# Designing a minibinder against a histidine biosynthesis isomerase

The target is 1-(5-phosphoribosyl)-5-[(5-phosphoribosylamino)methylideneamino] imidazole-4-carboxamide isomerase from Pseudomonadota, an enzyme of histidine biosynthesis. The sequence used here may represent only one domain of it.

Target sequence: MQLAALFDQGISMLIIPAIDLKDGACVRLRQGRMEDSTVFSDDPVAMAAKWVDGGCRRLHLVDLNGAFEGQPVNGDVVTAIARRYPNLPIQIGGGIRSLETIEHYVKAGVSYVIIGTKAVKEPEFVAEACRAFPGKVIVGLDAKDGFVATDGWAEVSSVQVIDLAKRFEADGVSAIVYTDIAKDGMMQGCNIPFTAARRLRGSR

The site consists largely of strands, including those spanning target residues 10–18 and 175–180, bordered by helices and loops. The binder is a 79-residue miniprotein with two strands and three helices.

Starting binder: GKLIRVSNFSVDDDDGGHSFQVLLEVDTDDEDEFDEAFELEKELKKEVKEAEKKGLSLSAILDIIKNSPLAKLAEERRR

Folding the sequences together gives this model.
């Protein structure tokens, strides 16, 4: 019995450890800024082992370089972790902008890919990805007070997260990652936070 | 329909920085439960931040999350 099917069928609450990858190292971004990072480990496979030894049931990976460049940069690290722990469900975000990238990760044993920016800008890509890779697609949405936020959080749309989530659910998306950008000083997950621009716009 | 709400957490301790996602399944047709989960998440983030400032270990912070009102709401849905 696959653990991913158990998680999909009714796990009400799950703690998913996360590893943010930059230049092959485990980092934390301060205020989401790529230039303001703290390296916590230069061995991401060992960090994953620590979480597995601690009993984690799912691992969240972010390719920070890939999110910025629009294609995988730390993909070899992700693949190494997936091959080391073939029974551990892994989700990967950052640089997921083509079916070729999704295929590469799925073939390496990754359980889910997280589509962020492209899901908002090109929602038809999500439907295409769900058709090609059923059960493998997660969408990451940034929101403010229940409304979808776009491009650096400067613009709050009239679109409610719930309504957009229902659309992606109909497309076959496995989950929606929902982040409230007004209450998170440091963003986690599939998006690169904007904090400096928000401070200027917050004066309006 | 069902929405998988994910709460992002990060903490610093003596072993370095750690990030988590806490995944919660909510029903998009139950707006009161959606609002309650949001408020419980907000309170939990405050409690985790305070625990971090007091220097609690990662294990202690995970226990706070697992025993939180948000976790109890999730358990009630499963029953």
């Amino acid at each position: 019995m696959q653990l991913a099917a158990l998680f999909d069928q009714g796990i009400s609450m799950l703690i998913i450890p996360a590893i943010d990858l930059k230049d092959g190292a485990c980092v934390r971004l301060r205020q989401g800024r790529m230039e303001d990072s703290t390296v916590f480990s230069d061995d991401p496979v060992a960090m994953a082992a620590k979480w597995v030894d601690g009993g984690c049931r799912r691992l969240h990976l972010v390719d920070l370089n890939g999110a910025f460049e629009g294609q995988p940069v730390n993909g070899d690290v992700v693949t190494a972790i997936a091959r080391r722990y073939p029974n551990l469900p892994i989700q990967i975000g950052g640089g997921i902008r083509s079916l070729e990238t999704i295929e590469h990760y799925v073939k390496a044993g990754v359980s889910y890919v997280i589509i962020g920016t492209k899901a908002v800008k090109e929602p038809e890509f999500v439907a295409e990805a769900c058709r090609a890779f059923p059960g493998k697609v997660i969408v990451g949405l940034d929101a403010k007070d229940g409304f979808v936020a776009t491009d650096g959080w400067a613009e709050v749309s009239s679109v409610q997260v719930i309504d957009l989530a229902k659309r992606f659910e109909a497309d076959g998306v496995s989950a929606i990652v929902y982040t409230d950008i007004a209450k998170d000083g440091m963003m986690q997950g599939c998006n690169i936070p904007f904090t400096a621009a928000r401070r200027l716009r917050g004066s309006r | 329909g069902k929405l998988i709400r994910v709460s992002n957490f990060s903490v610093d301790d003596d072993d370095g920085g750690h990030s988590f996602q806490v995944l919660l399944e909510v029903d998009t047709d139950d707006e009161d439960e959606f609002d309650e989960a949001f408020e419980l998440e907000k309170e939990l983030k405050k409690e985790v931040k305070e625990a971090e400032k007091k220097g609690l270990s990662l294990s202690a912070i995970l226990d706070i999350i697992k025993n939180s009102p948000l976790a109890k709401l999730a358990e009630e849905r499963r029953r």

None of these binders has been made or assayed, and all structures and binding effects are computed. Each variant is compared with the baseline, the best design up to that point. The starting design is the first baseline, and it has no reliable placement on the target.

## The binder's strands and third helix

The first variant changes Ile4 to Val in the binder's first strand, where no contacts can yet be assigned. Computed binding holds level, and the baseline stays. Val4 forms a backbone hydrogen bond with the target's Ile176, but that bond needs no particular side chain and brings no evident gain.

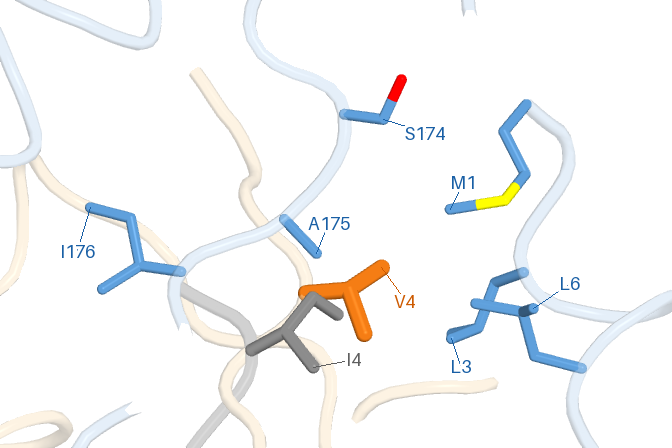
Ile4 to Val near the target's Ser174, Ala175 and Ile176, with the old side chain in gray, the new one in orange and target residues in blue. Dashes in these pictures mark polar contacts in a single prediction; some don't hold up in repeat predictions, and the text doesn't count them.

In the second strand, Gln21, also without a known partner, is mutated to Leu. This leaves computed binding about where it was, and the mutation is set aside. The binder's position remains uncertain, so little can be inferred about replacing this polar group.

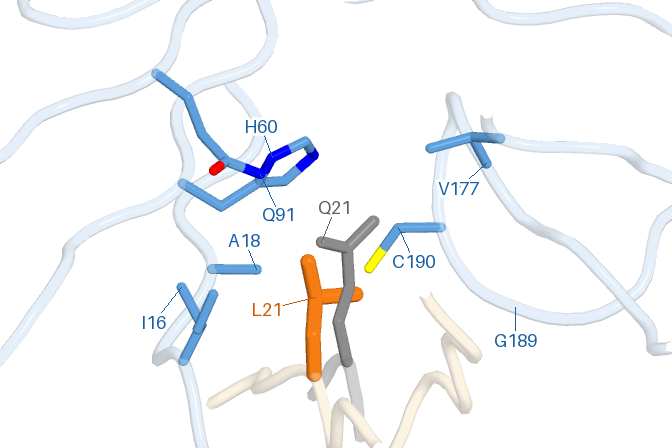
Gln21 to Leu, with the target's Ile16, Ala18, His60 and Gln91.

Leu23 to Ile alters another second-strand residue with no assignable contacts. Computed binding is essentially unchanged, and Leu is retained. Moving the branch point of an aliphatic side chain does not settle the binder on the target.

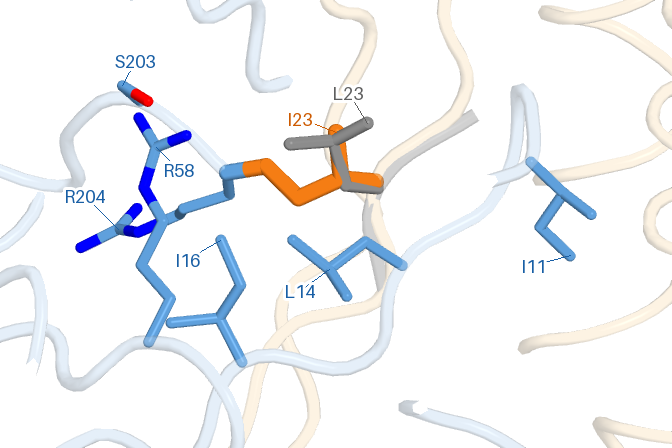
Leu23 to Ile, shown with the target's Leu14, Ile16 and Arg58.

Arg77 to Lys keeps a positive charge in the third helix, where the arginine's partners are likewise unknown. There is no appreciable change in computed binding, so the starting design remains the baseline. The complex is still too uncertain to interpret.

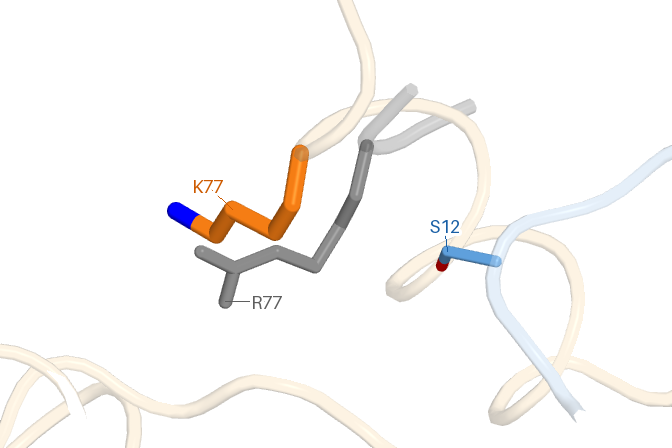
Arg77 to Lys beside the target's Ser12.

The next variant returns to the second strand, still unplaced, and changes Leu23 to Tyr. Computed binding goes up sharply, and this becomes the baseline. The binder now has a defined position, with Tyr23 hydrogen bonded backbone to backbone with the target's Leu14. Its side chain lies against target residues Ile16 and Val177 and hydrogen bonds to Gln91. A broad ring probably anchors the binder by spanning both target strands in a way that Leu and Ile cannot.

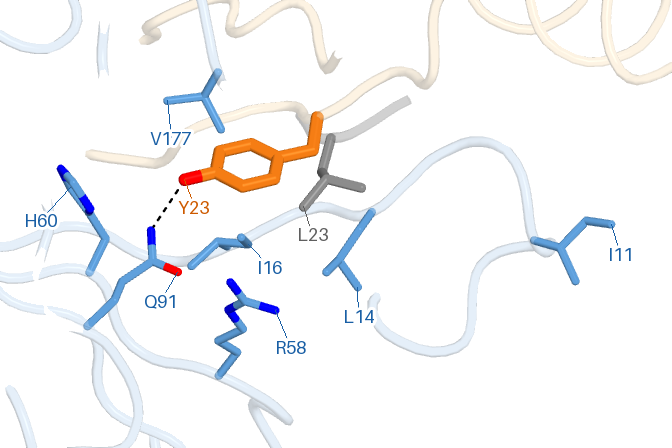
Leu23 to Tyr among the target's Leu14, Ile16, Gln91 and Val177.

## Side chains around the strand pairing

Leu3 to Trp enlarges a first-strand residue that rests against the target's Val161, Ile176 and Tyr178. Computed binding goes down steeply, and the baseline keeps Leu. The binder shifts, Trp3 meets the target's Arg198 instead, and binder residues Arg5 and Phe34 lose their packing on target residues Tyr178 and Ile162, respectively. The indole is probably too large for the hydrophobic space that leucine occupies.

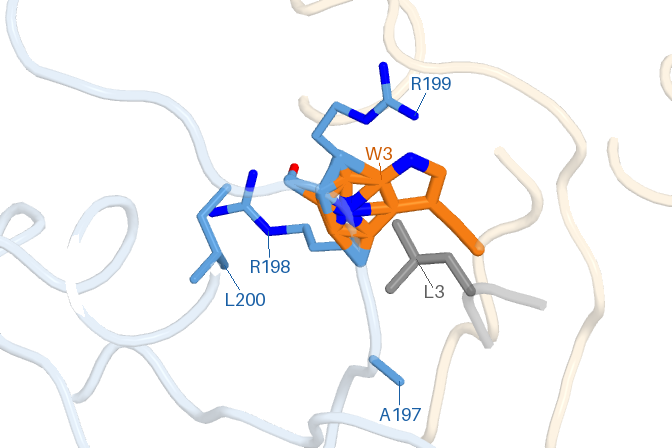
Leu3 to Trp near the target's Ala197 to Leu200, with the old binder superimposed on the new pose.

Val22 to Lys replaces a second-strand side chain that contacts the target's Met13. The result is a large fall in computed binding, and the mutation is discarded. The binder can no longer be placed with confidence. A likely reason is that lysine puts a charge into a nonpolar contact, where it would have to shed water without compensation.

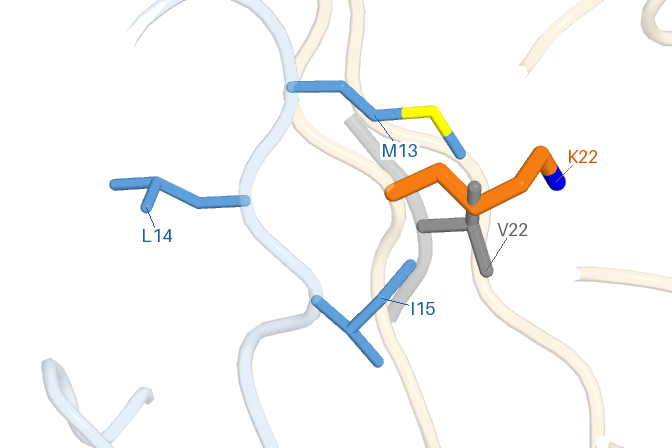
Val22 to Lys, with the target's Met13, Leu14 and Ile15.

In the second helix, Leu58 sits against the target's Trp51 and is changed to Phe. Computed binding goes down, so Leu stays. Phe58 still touches Trp51, and a salt bridge appears between binder Lys45 and target Asp184. However, binder residues Leu3 and Leu62 lose contact with the target's Val161 and Phe7, respectively. The rigid ring may disturb the surrounding fit more than it adds to it.

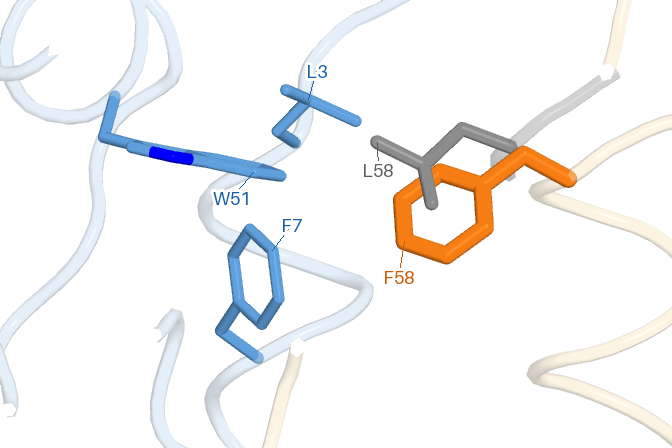
Leu58 to Phe beside the target's Leu3, Phe7 and Trp51.

Arg5 to Leu and Ser19 to Lys are made together, one in each strand. Arg5 lies along the target's Tyr178 and Asp180, forming a salt bridge with the latter, while Ser19 touches and pairs its backbone with the target's Ala18. Computed binding drops far below the baseline, and neither mutation is kept. Lys19 preserves the Ala18 contacts and adds a salt bridge to target Asp20, but Leu5 has no lasting partner. The binder shifts, and its Leu3 and Ile4 lose packing. Removing the arginine may loosen the first strand, although the two effects cannot be separated.

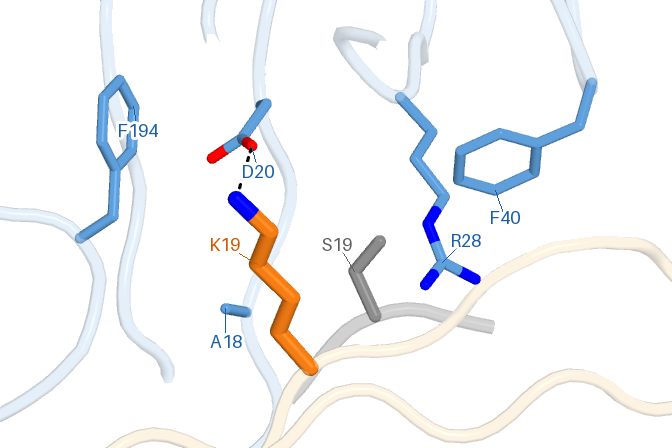
Ser19 to Lys, one of the paired mutations, with the target's Ala18, Asp20 and Arg28.

## The surface around target Ile16 and Val177

Tyr23 to Met puts a flexible chain in place of the ring that contacts the target's Ile16, Val177 and Gln91. Computed binding goes down by a wide margin, and Tyr remains. Met23 keeps the backbone bond to target Leu14 and touches Leu14 and Ile16, but reaches neither Val177 nor Gln91. The binder moves, and its Ile4 also loses Val177. Together with Leu and Ile, this suggests that hydrophobicity alone is insufficient here.

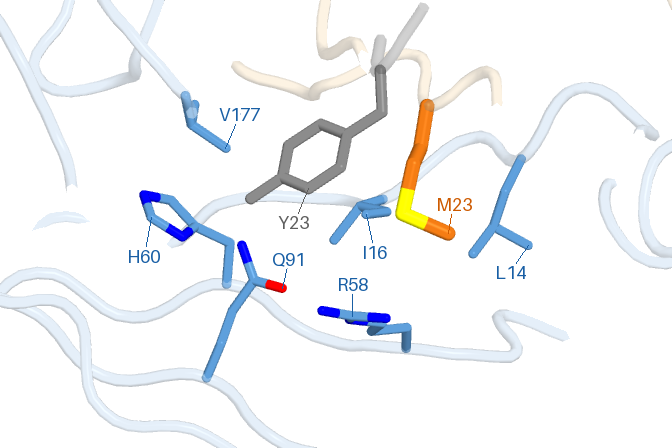
Tyr23 to Met, with the target's Leu14, Ile16, Gln91 and Val177.

Tyr23 to Trp exchanges the same ring, with the same partners, for an indole. Computed binding goes up, making this the new baseline. Trp23 retains the backbone bond to target Leu14 and covers Ile16, Val177, Arg58 and Gln91. The hydrogen bond to Gln91 is gone, so the extent of the aromatic surface appears to matter more than the tyrosine hydroxyl.

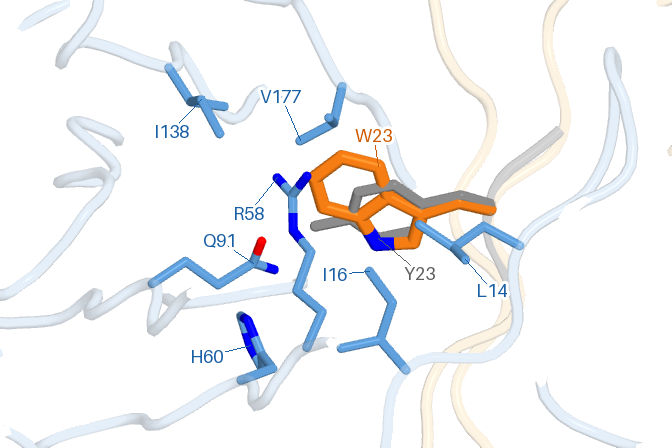
Tyr23 to Trp against the target's Ile16, Arg58, Gln91 and Val177.

## The strands, amino terminus and first helix

Asn8 to Ser and Phe20 to Tyr are combined next. Asn8, in the first strand, only grazes the target's Thr179, Gln188 and Gly189, while Phe20, in the second, rests on target Ile15. Computed binding shows no real change, and the baseline stands. Ser8 makes no persistent contact, whereas Tyr20 meets the target's Leu6, Ile15, Ile16, Pro17 and Trp51. The binder shifts and its Leu3 leaves its hydrophobic partners, so gains in one region may be offset in another.

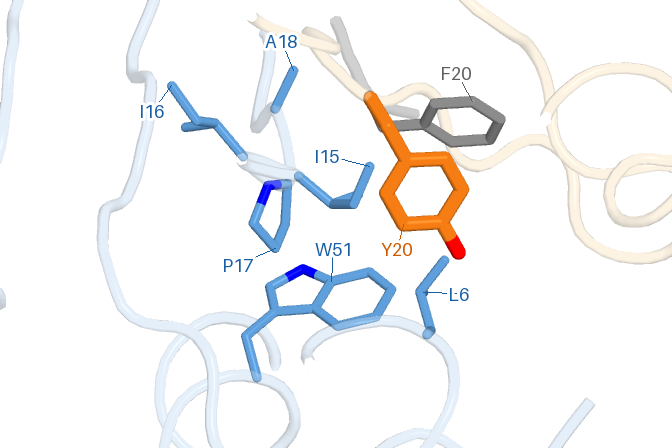
Phe20 to Tyr, from the double mutant, among the target's Leu6, Ile15, Pro17 and Trp51.

Gly1 to Arg adds a side chain at the binder's amino terminus, whose backbone hydrogen bonds to the target's Glu169. Computed binding stays about the same, and the variant is not adopted. Arg1 keeps the bond and lies against Glu169 without forming a salt bridge. A contact at a mobile chain end probably contributes little.

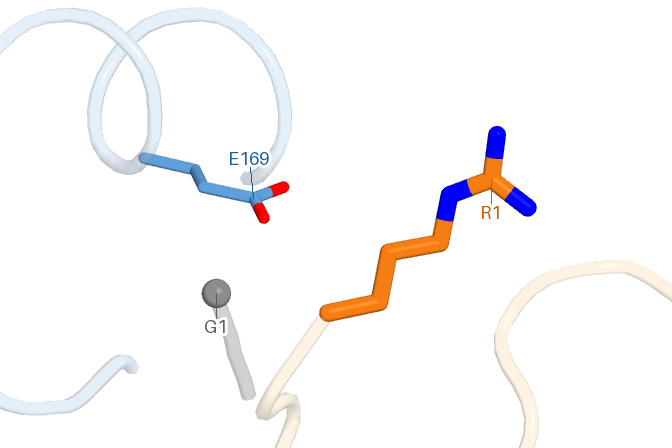
Gly1 to Arg beside the target's Glu169.

Ile4 to Val is now paired with Phe38 to Trp in the first helix. Ile4 bonds through its backbone to the target's Ile176 and Tyr178 and touches Val177, while Phe38 contacts target Asp180 and Lys183. The pair has little effect on computed binding and is not carried forward. Val4 preserves the isoleucine's contacts, as might be expected of another β-branched residue suited to a strand. Trp38 keeps Asp180 and trades Lys183 for Ala182, apparently an even exchange.

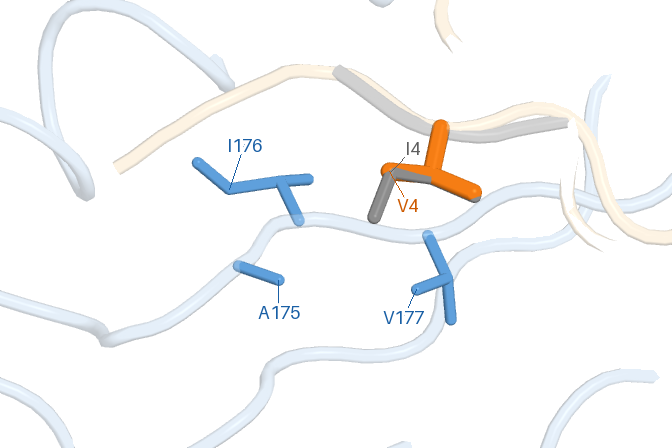
Ile4 to Val, from the double mutant, along the target's Ala175, Ile176 and Val177.

Ser19 to Trp and Gln21 to Met both alter the second strand. Ser19 pairs with the target's Ala18, and Gln21 pairs with target Ile16 while touching and hydrogen bonding to His60. Computed binding goes down heavily, and both mutations are dropped. Trp19 gains contacts with target Asp20 and His60, including a hydrogen bond to Asp20, but Met21 loses the hydrogen bond to His60. The binder shifts, breaking the backbone bond between its Ile4 and target Tyr178. Added bulk, the lost polar bond or both could be responsible.

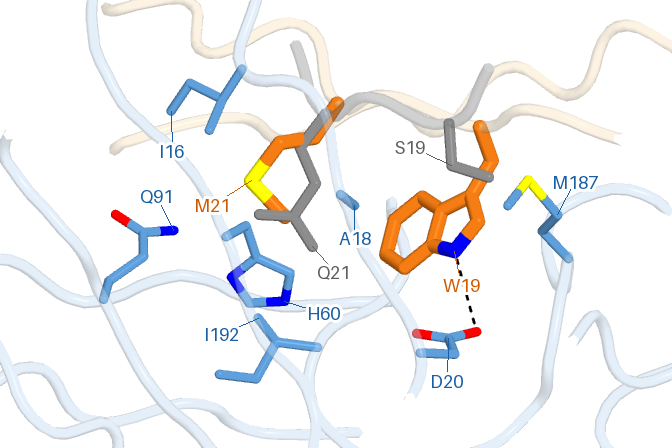
Ser19 to Trp and Gln21 to Met, with the target's Ile16, Ala18, Asp20 and His60.

Gly1 to Arg is then combined with Phe34 to Val. Gly1 has its backbone bond to the target's Glu169, and Phe34, in the first helix, packs against target Ile162 and Tyr178. Computed binding goes up, and the variant becomes the baseline. Arg1 only brushes Glu169 and Val34 has no consistent partner, so the local contacts do not explain the gain. Elsewhere, binder Asp27 pairs with target Gly10, binder Asp29 hydrogen bonds to target Gln9, and binder Leu70 meets target Met13, although some other contacts are lost. Since Arg1 alone is neutral, the smaller residue at 34 may let the binder settle differently, but it is never tried without Arg1.

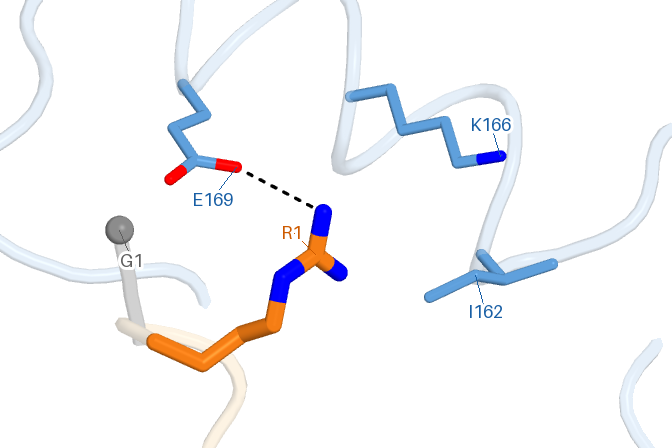
Gly1 to Arg, from the double mutant, near the target's Ile162, Lys166 and Glu169.

## The assembled interface

The best design overall carries Gly1 to Arg, Leu23 to Trp and Phe34 to Val. Its computed binding is far above that of the start, and its interface is predicted with confidence.

Final binder: RKLIRVSNFSVDDDDGGHSFQVWLEVDTDDEDEVDEAFELEKELKKEVKEAEKKGLSLSAILDIIKNSPLAKLAEERRR

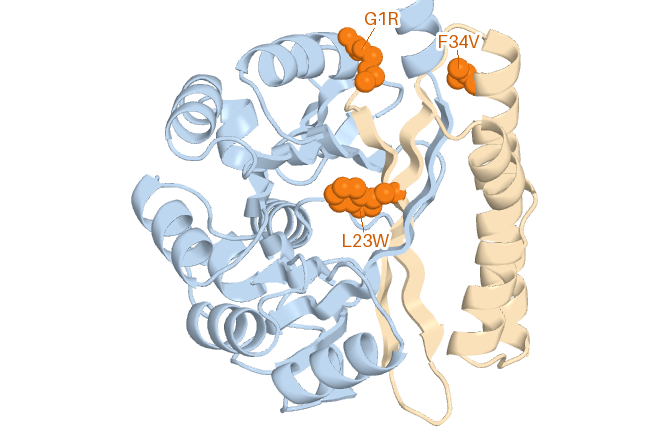
The whole final complex, with the target in pale blue, the binder in pale orange and side chains that differ from the start as orange spheres.

The predictions favor a binder that pairs one strand with the target's Ile176 and Tyr178 and another with the stretch from Gly10 to Ala18. The clearest side-chain preference is a large aromatic at binder position 23, over target Ile16 and Val177. Trp does best, followed by Tyr, while Leu, Ile and Met fare poorly.

Around this anchor, the models favor moderately sized nonpolar residues: Leu3 against the target's Val161, Ile176 and Tyr178, Val22 against its Met13, and Leu58 against its Trp51. Ile or Val appears to serve at binder position 4. Binder residues Arg5, Ser19 and Gln21 are worth retaining, and Arg1 with Val34 is favored as a pair, though this evidence rests on double mutants. The changes to avoid are Trp at position 3, Phe at 58, Lys at 22, and any whose new local contacts come at the cost of the first strand's fit against the target.